Editing a minibinder against a DUF1287 domain-containing protein

The target is a bacterial DUF1287 domain-containing protein: MLHLEEVWVYRALGIDLQKLVHEDMRDNFSAYPSTRIWGLTKPDSNIDHRRVPNLQTFFKRHGTMLPITNNADTYKAGDIVTWMLPGNLPHIGIVVDTYAVDNKTPLIVHNIGAGSQREDVLFRYKITGHYRY

The starting minibinder, our first baseline, is: QDYDKGGEESYGVRLKSEDETYSVTVEKDDDGEISYYLQSKDADGNLIAKRIPQEKVKGKTVKEVVKDLEKILGIKLEIIEVIDI

Predicted starting complex, target first:
């Protein structure tokens, strides 16, 4: 039914993000924040890829961590952005190659429980991470 | 093994408190065990979580689980996301 949008985007590219994150956590668990945040002692293939702090660690380890800026031009199509939503809820989305009504701010594709949505939310919440993979 | 979650019992509900200072996650692991976490920030702004003992949550549906969590925590919760439960 509903799936994390980044998993679906990467599967369309032939990349199994769920598997890659789980296997990296299996082999490098101490690099991931699971024990510190949730008290976990081992990875779980259902959960690993759904927790934004784990995805941030994965993209830092295997992609490129980029500066967080207030300049829309620095966010390119395909980039991964993470936020903290109201309720201290970590969130993730992907920058796409279409733009908001200002013709400058790229739209974000993300999944917020009603399926994949393309929305003008890049600067709506506090950005906590910017990655390129 | 297929890491994509099929249409069986799902592993996720995400909730937020009405005052937006807390979130609650409900997740099911590979063994079918359900975990409940109350999430917030510490004084330094880092994400922290506290486990809610699963034996305190008796509901079988999403609505029943939310009502149990509201009672346990003493706060109102809004459903943000349901991922194939």
């Amino acid at each position: 039914m509903l799936h994390l949008e980044e998993v679906w985007v990467y599967r369309a590219l032939g990349i199994d993000l769920q598997k890659l994150v789980h296997e990296d956590m299996r082999d490098n668990f101490s690099a991931y924040p699971s024990t510190r945040i949730w008290g976990l002692t081992k990875p779980d293939s259902n959960i690993d890829h759904r927790r934004v702090p784990n995805l941030q660690t994965f993209f830092k380890r295997h992609g490129t961590m980029l500066p967080i800026t207030n300049n829309a031009d620095t966010y390119k199509a395909g980039d991964i952005v993470t936020w903290m939503l109201p309720g201290n809820l970590p969130h993730i989305g992907i920058v796409v190659d279409t733009y908001a009504v200002d013709n400058k701010t790229p739209l974000i594709v993300h999944n917020i429980g009603a399926g994949s949505q393309r929305e003008d939310v890049l600067f709506r919440y506090k950005i906590t991470g910017h990655y390129r993979y | 093994q297929d890491y994509d979650k099929g249409g069986e019992e799902s592993y996720g509900v995400r909730l937020k408190s009405e005052d937006e200072t807390y979130s609650v996650t409900v997740e099911k692991d590979d063994d079918g065990e359900i975990s409940y976490y109350l999430q917030s920030k510490d004084a330094d702004g880092n994400l922290i979580a506290k486990r809610i003992p699963q034996e305190k949550v008796k509901g079988k549906t999403v609505k029943e689980v939310v009502k149990d969590l509201e009672k346990i925590l003493g706060i109102k919760l809004e459903i943000i996301e349901v991922i194939d439960i």

Every structure and binding effect described here is a computed prediction, and none has been measured.

1. The first variant makes the binder edits p.Ser23Leu + p.Glu27Pro, and predicted binding drops sharply. In the baseline, Ser23 hydrogen-bonds to the backbone of target Gly87, while Glu27, on the same strand, forms a salt bridge with target Arg51. Leucine has no hydroxyl to offer, and proline is both uncharged and a poor fit for a strand. Either edit could explain why the variant finds no reliable placement on the target.

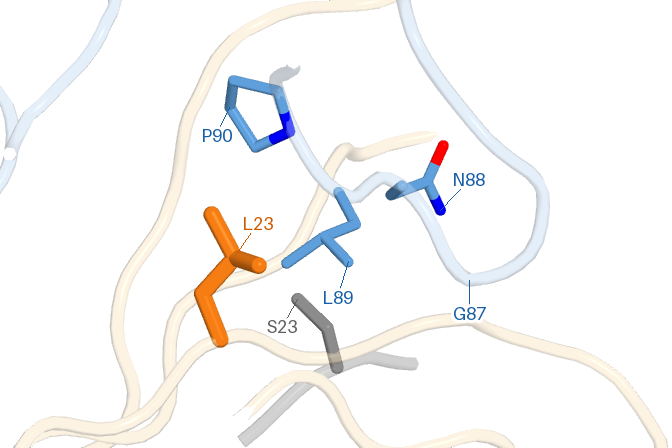
The edit p.Ser23Leu, laid onto the baseline pose, with the old side chain in gray, the new one in orange and target Gly87, Asn88, Leu89 and Pro90 in blue. Each close-up shows one of several predicted models, with close polar atoms joined by dashes; only those that persist from model to model count as bonds in the text.

2. Against the baseline, p.Asp4Asn + p.Ile80Arg lowers predicted affinity. Binder Asp4 gives up the charge that pairs with target Arg11, and a charged arginine replaces the isoleucine resting against target Leu89. Both look like chemical mismatches, though the new complex is too uncertain to show its contacts.

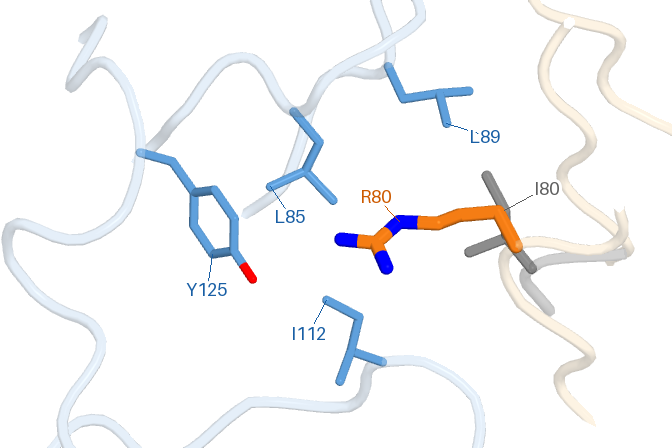
The edit p.Ile80Arg with target Leu85, Leu89, Ile112 and Tyr125.

3. The pair p.Tyr22Arg + p.Lys28Ser is a probable impairment to modelled binding. Binder position 22 only grazes target Gly87 before and after. Position 28 keeps a faint touch on target Ile47 and loses one on Asn46. These marginal contacts do not explain the decline.

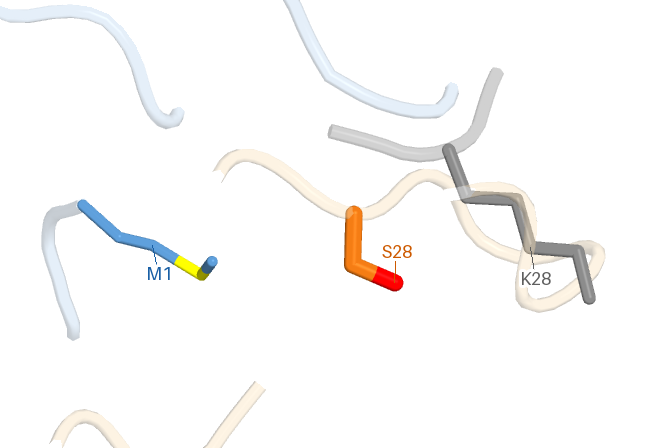
The edit p.Lys28Ser with target Met1.

4. With p.Ala49Tyr + p.Glu81Ser + p.Ile83Glu, computed binding falls steeply. The three original binder residues lie against target Ile37, Gly113 and Leu2, respectively, and the variant has no dependable docking position. Tyrosine may be too large for the space alanine fills, and glutamate is a poor partner for leucine, but the effects cannot be separated.

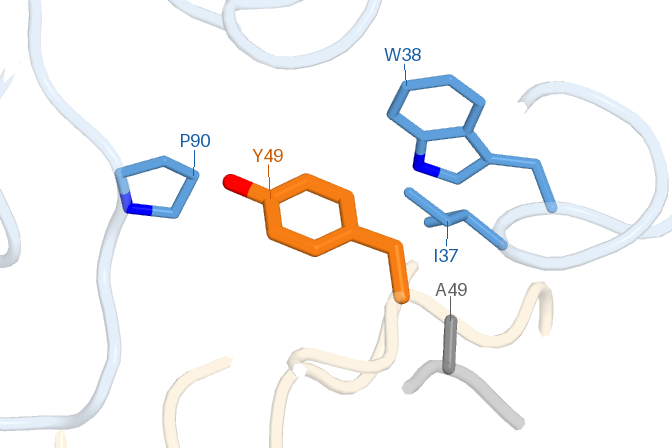
The edit p.Ala49Tyr with target Ile37, Trp38 and Pro90.

5. Relative to the baseline, p.Tyr3Glu + p.Glu27Gly greatly lowers expected affinity. Binder Tyr3 normally sits against target Lys19, His22 and Ser45, and glutamate lacks its broad aromatic surface. Glycine at 27 removes the side chain that reaches target Ile47 and Arg51. As in variant 1, losing Glu27 coincides with an unresolved binding pose.

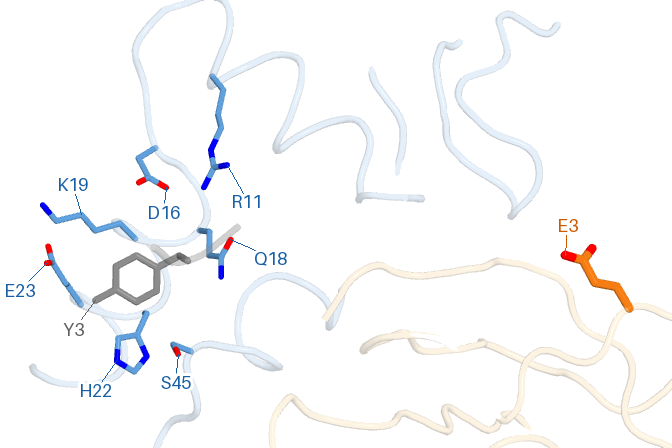
The edit p.Tyr3Glu, laid onto the baseline pose, with target residues including Gln18, Lys19, His22 and Ser45.

6. For p.Asp29Asn + p.Ala49Arg, the prediction is a large impairment. Binder Asp29 sits near target Asp44, so neutralizing it should ease a repulsion. Arginine at 49, however, puts a long, charged side chain where alanine meets the nonpolar target Ile37. That makes it the likelier culprit, although there is no trustworthy pose to check.

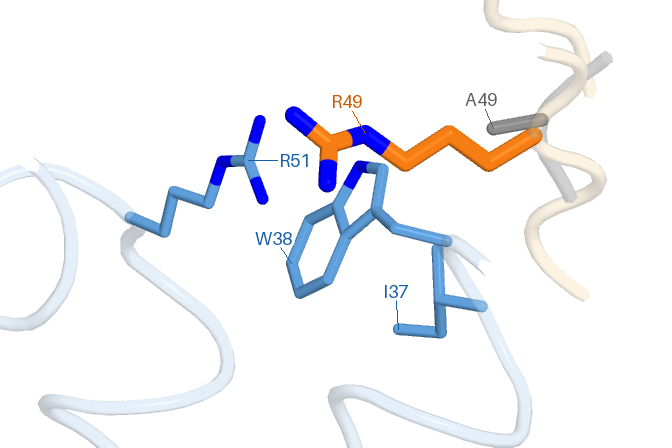
The edit p.Ala49Arg, laid onto the baseline pose, with target Ile37, Trp38 and Arg51.

7. Next comes p.Asp30Asn + p.Tyr37Phe, and modelled binding holds steady. Binder Asn30 avoids the like-charge encounter with target Asp44 and still hydrogen-bonds to Ser45 and Asn46. Binder Phe37 stays against target Trp38 but loses tyrosine's hydrogen bond to its backbone, while binder Glu81 gains bonds to the backbone of target Met1 and Leu2. Gains and losses may cancel, and the starting design remains the baseline.

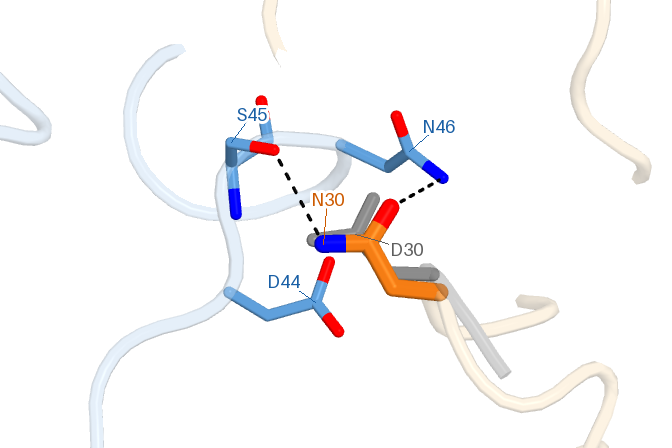
The edit p.Asp30Asn with target Asp44, Ser45 and Asn46.

8. Compared with the baseline, p.Lys5Tyr + p.Val66Ile reduces predicted affinity. Binder Lys5 leans on target Asn46, whereas tyrosine finds no lasting partner. Position 66, in the binder's helix, has none in either form. The binder shifts and its Asp30 leaves target Asp44, so a loosened hold on this target loop may be the cost.

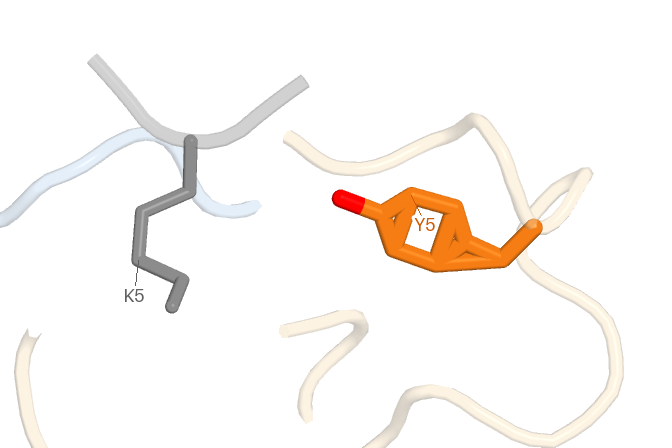
The edit p.Lys5Tyr, with the old binder laid onto the new pose and no target residue close enough to draw.

9. The pair p.Tyr11Val + p.Asp84Glu is a probable improvement in computed binding. Valine gives up only a glancing contact between binder Tyr11 and target Arg50. Glutamate, one carbon longer than aspartate, reaches target Met1 from a position that had no stable contact, and binder Ser23 settles against target Gly87. The added reach may help, as may valine's preference for strands. Both edits enter the baseline.

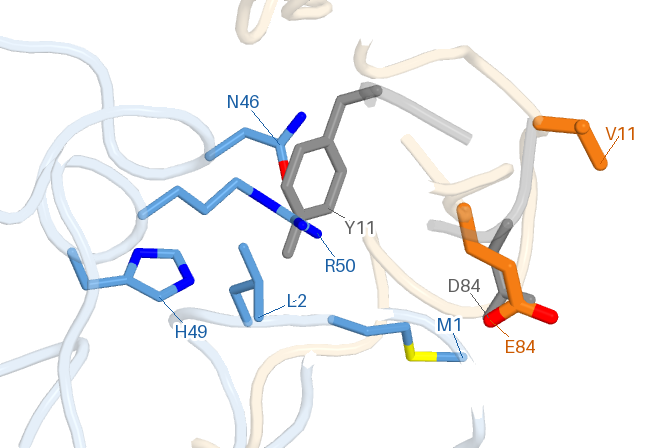
The edits p.Asp84Glu + p.Tyr11Val with target Met1, Leu2, Asn46, His49 and Arg50.

10. With p.Lys41Arg + p.Ile48Lys, predicted binding drops a long way. In the baseline, Lys41 rests on target Asn88 and Ile48 just brushes target Ile37. The variant cannot be placed with confidence. A bulkier charged group at 41 might crowd the interface, or losing the branched, nonpolar Ile48 might unsettle the binder's sheet.

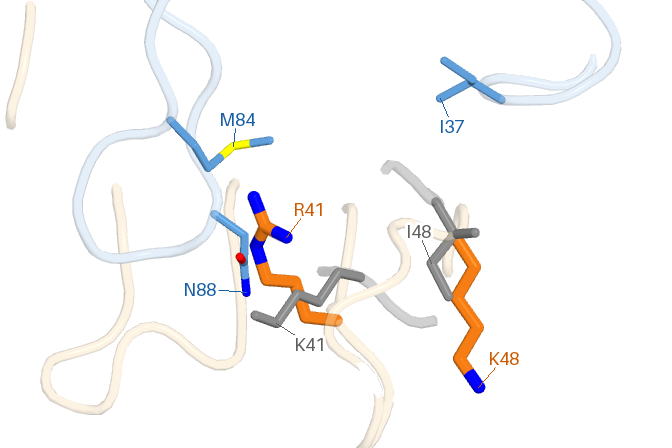
The edits p.Lys41Arg + p.Ile48Lys, laid onto the baseline pose, with target Ile37, Met84 and Asn88.

11. Set against the baseline, p.Glu20Leu + p.Asp30Gly lowers modelled affinity. Binder Leu20 touches target Pro86 and Gly87 but lacks the backbone hydrogen bond that Glu20 makes to Gly87. Glycine at 30 trades a hydrogen-bond network with target Asp44, Ser45 and Asn46 for a faint touch on Asn46. New bonds from binder Arg14 and Ser23 apparently do not make up the difference.

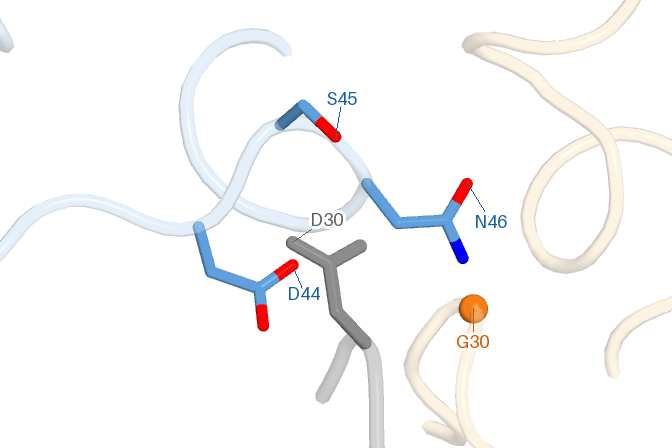
The edit p.Asp30Gly with target Asp44, Ser45 and Asn46.

12. For p.Thr21Glu + p.Gln39Asn + p.Lys41Pro, the prediction is an improvement. Binder position 39 swaps a hydrogen bond to target Trp38 for contact with Asn88, which proline at 41 also touches, as lysine did. Position 21 loses its backbone bond to target Asn88 and only skims Pro86 and Gly87. The pose shifts, bringing a bond from binder Lys28 to target Arg50 and taking binder Glu20 off target Pro86 and Gly87. The benefit may lie in this reseating as a whole, and all three edits carry forward.

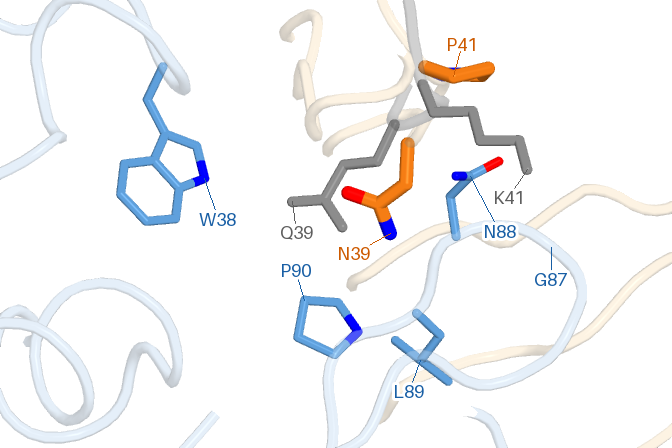
The edits p.Gln39Asn + p.Lys41Pro with target Trp38, Gly87, Asn88, Leu89 and Pro90.

13. This variant carries p.Glu27Gly + p.Ile85Val, and computed binding falls sharply. Glycine removes the salt bridge to target Arg51 and most of the contact with Ile47. The shorter valine makes only light contacts where binder Ile85 lies against target Met1 and His3. All three variants lacking Glu27 have fared much worse, which points to that residue, although it never changes alone.

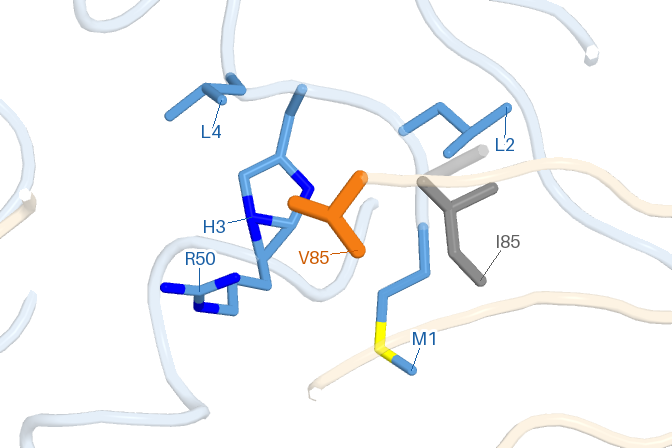
The edit p.Ile85Val with target Met1, Leu2, His3, Leu4 and Arg50.

14. Against the baseline, p.Glu21Thr + p.Val26Leu + p.Ile48Lys greatly reduces expected affinity. Binder Glu21 and Ile48 touch the target only lightly and Val26 has no stable contact, so the old contacts hardly explain why no clear pose emerges. Lysine at 48 is shared with variant 10, suggesting that isoleucine there supports the binder's own structure.

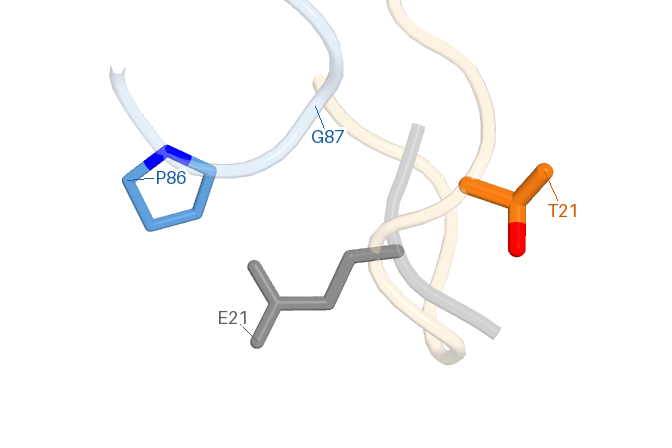
The edit p.Glu21Thr with target Pro86 and Gly87.

15. The pair p.Ser10Ala + p.Leu77Phe is a probable gain in modelled binding. Binder position 10 stays at the fringe near target Arg50, and position 77 has no persistent target contact before or after. Elsewhere, binder Arg14 moves from target Pro86 to Leu89, binder Glu21 settles on Pro86, and the backbone bond from binder Lys28 switches from target Arg50 to Asn46. The effect seems indirect, perhaps through packing within the binder. Both edits join the baseline.

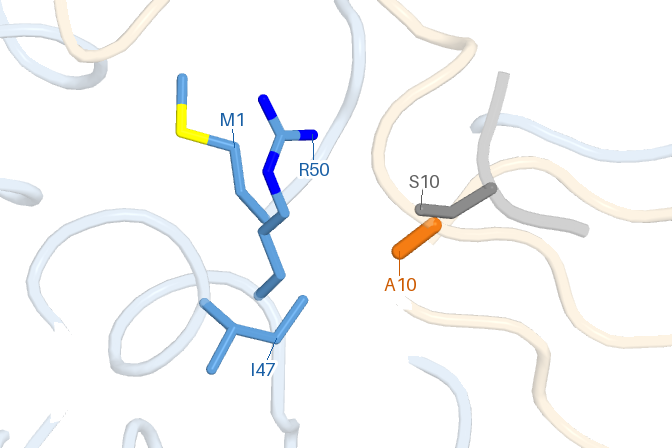
The edit p.Ser10Ala with target Met1, Ile47 and Arg50.

16. With p.Asn39His + p.Leu47Ile, predicted binding drops steeply. Histidine still meets target Asn88. Isoleucine keeps leucine's contacts with target Ile37, Asn88 and Pro90 and adds Met84, but loses a backbone hydrogen bond to Arg36. Binder Arg14, Glu27 and Glu81 also lose their packing against target Leu89, Ile47 and Ile112, respectively. A larger ring or a differently placed branch may disturb the fit well beyond the edited sites.

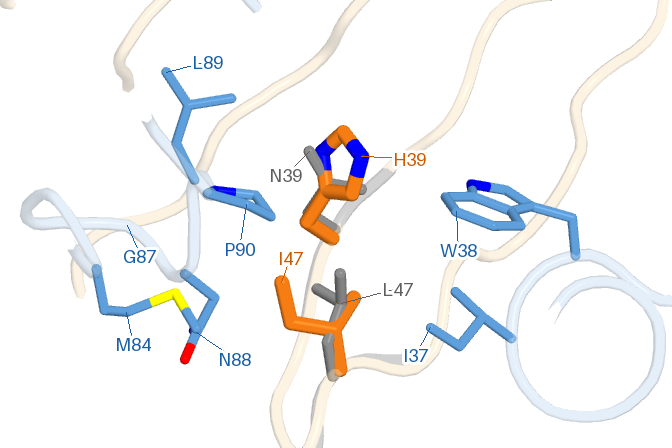
The edits p.Leu47Ile + p.Asn39His with target residues including Ile37, Met84, Asn88 and Pro90.

17. Relative to the baseline, p.Gly12Ala + p.Asp29Asn raises predicted affinity. Alanine's methyl group turns a faint touch on target Leu89 into real packing. Binder Asn29 sheds the negative charge near target Asp44 and bonds through its backbone to target Asn46, as binder Lys28 lets go of it. Binder Asp30 and Glu84 gain hydrogen bonds to target Asn46 and Asn111, respectively. Either edit could contribute, and both are kept. Since p.Asp29Asn is tolerated here, arginine at 49 looks even more like the problem in variant 6.

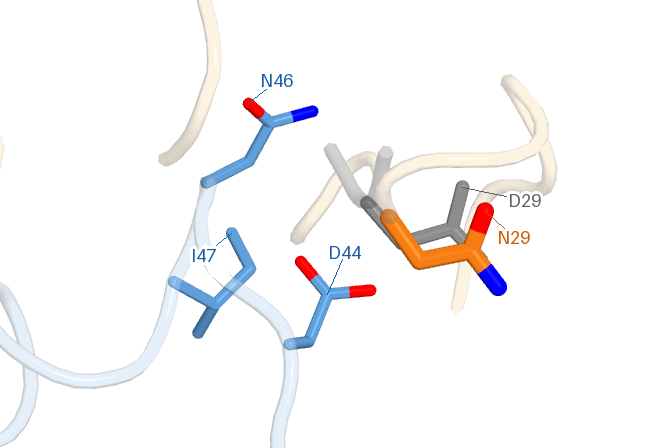
The edit p.Asp29Asn with target Asp44, Asn46 and Ile47.

The best design overall is variant 17, which is predicted to bind far better than the start. It carries p.Ser10Ala + p.Tyr11Val + p.Gly12Ala + p.Thr21Glu + p.Asp29Asn + p.Gln39Asn + p.Lys41Pro + p.Leu77Phe + p.Asp84Glu.

Its sequence is: QDYDKGGEEAVAVRLKSEDEEYSVTVEKNDDGEISYYLNSPDADGNLIAKRIPQEKVKGKTVKEVVKDLEKILGIKFEIIEVIEI

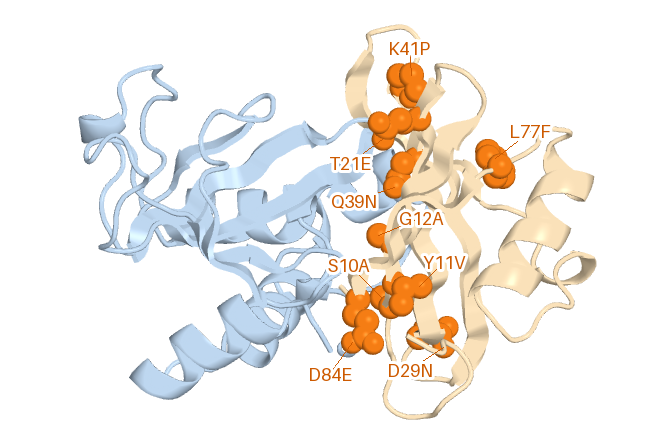
The whole final complex, with the target in pale blue, the binder in pale orange and side chains that differ from the start as orange spheres.

So what does this target want from a binder? Along the target loop from Pro86 to Pro90, the predictions favor backbone pairing surrounded by close packing. Binder Ser23 bonds to target Gly87 through both its backbone and its small polar side chain. Binder Ala12 and Arg14 cover target Leu89, Glu21 meets target Pro86, and Asn39 and Leu47 sit against target Asn88. At the target's helical Ile37 and Trp38, the favored binder residues are a leucine at 47, a small alanine at 49 and an aromatic ring at 37, whose hydroxyl appears dispensable.

On the polar part of the site, the predictions favor a binder glutamate at 27 to pair with target Arg51, a neutral asparagine at 29 near target Asp44, and a short hydrogen-bonding side chain at 30, either aspartate or asparagine, for target Ser45 and Asn46. At the binder's far end, Glu81, Ile83 and Glu84 line the target loop from Asn111 to Gly113, and the backbone of Ile85 bonds to target Arg50.

Because the edits come in groups, lessons about single positions remain inferences. The predictions argue most consistently against removing binder Glu27, putting a large side chain at 49 or placing lysine at 48. With less evidence, they also disfavor stripping the polar side chains from 23 and 30, putting charges in place of Ile80 or Ile83, and combining histidine at 39 with isoleucine at 47.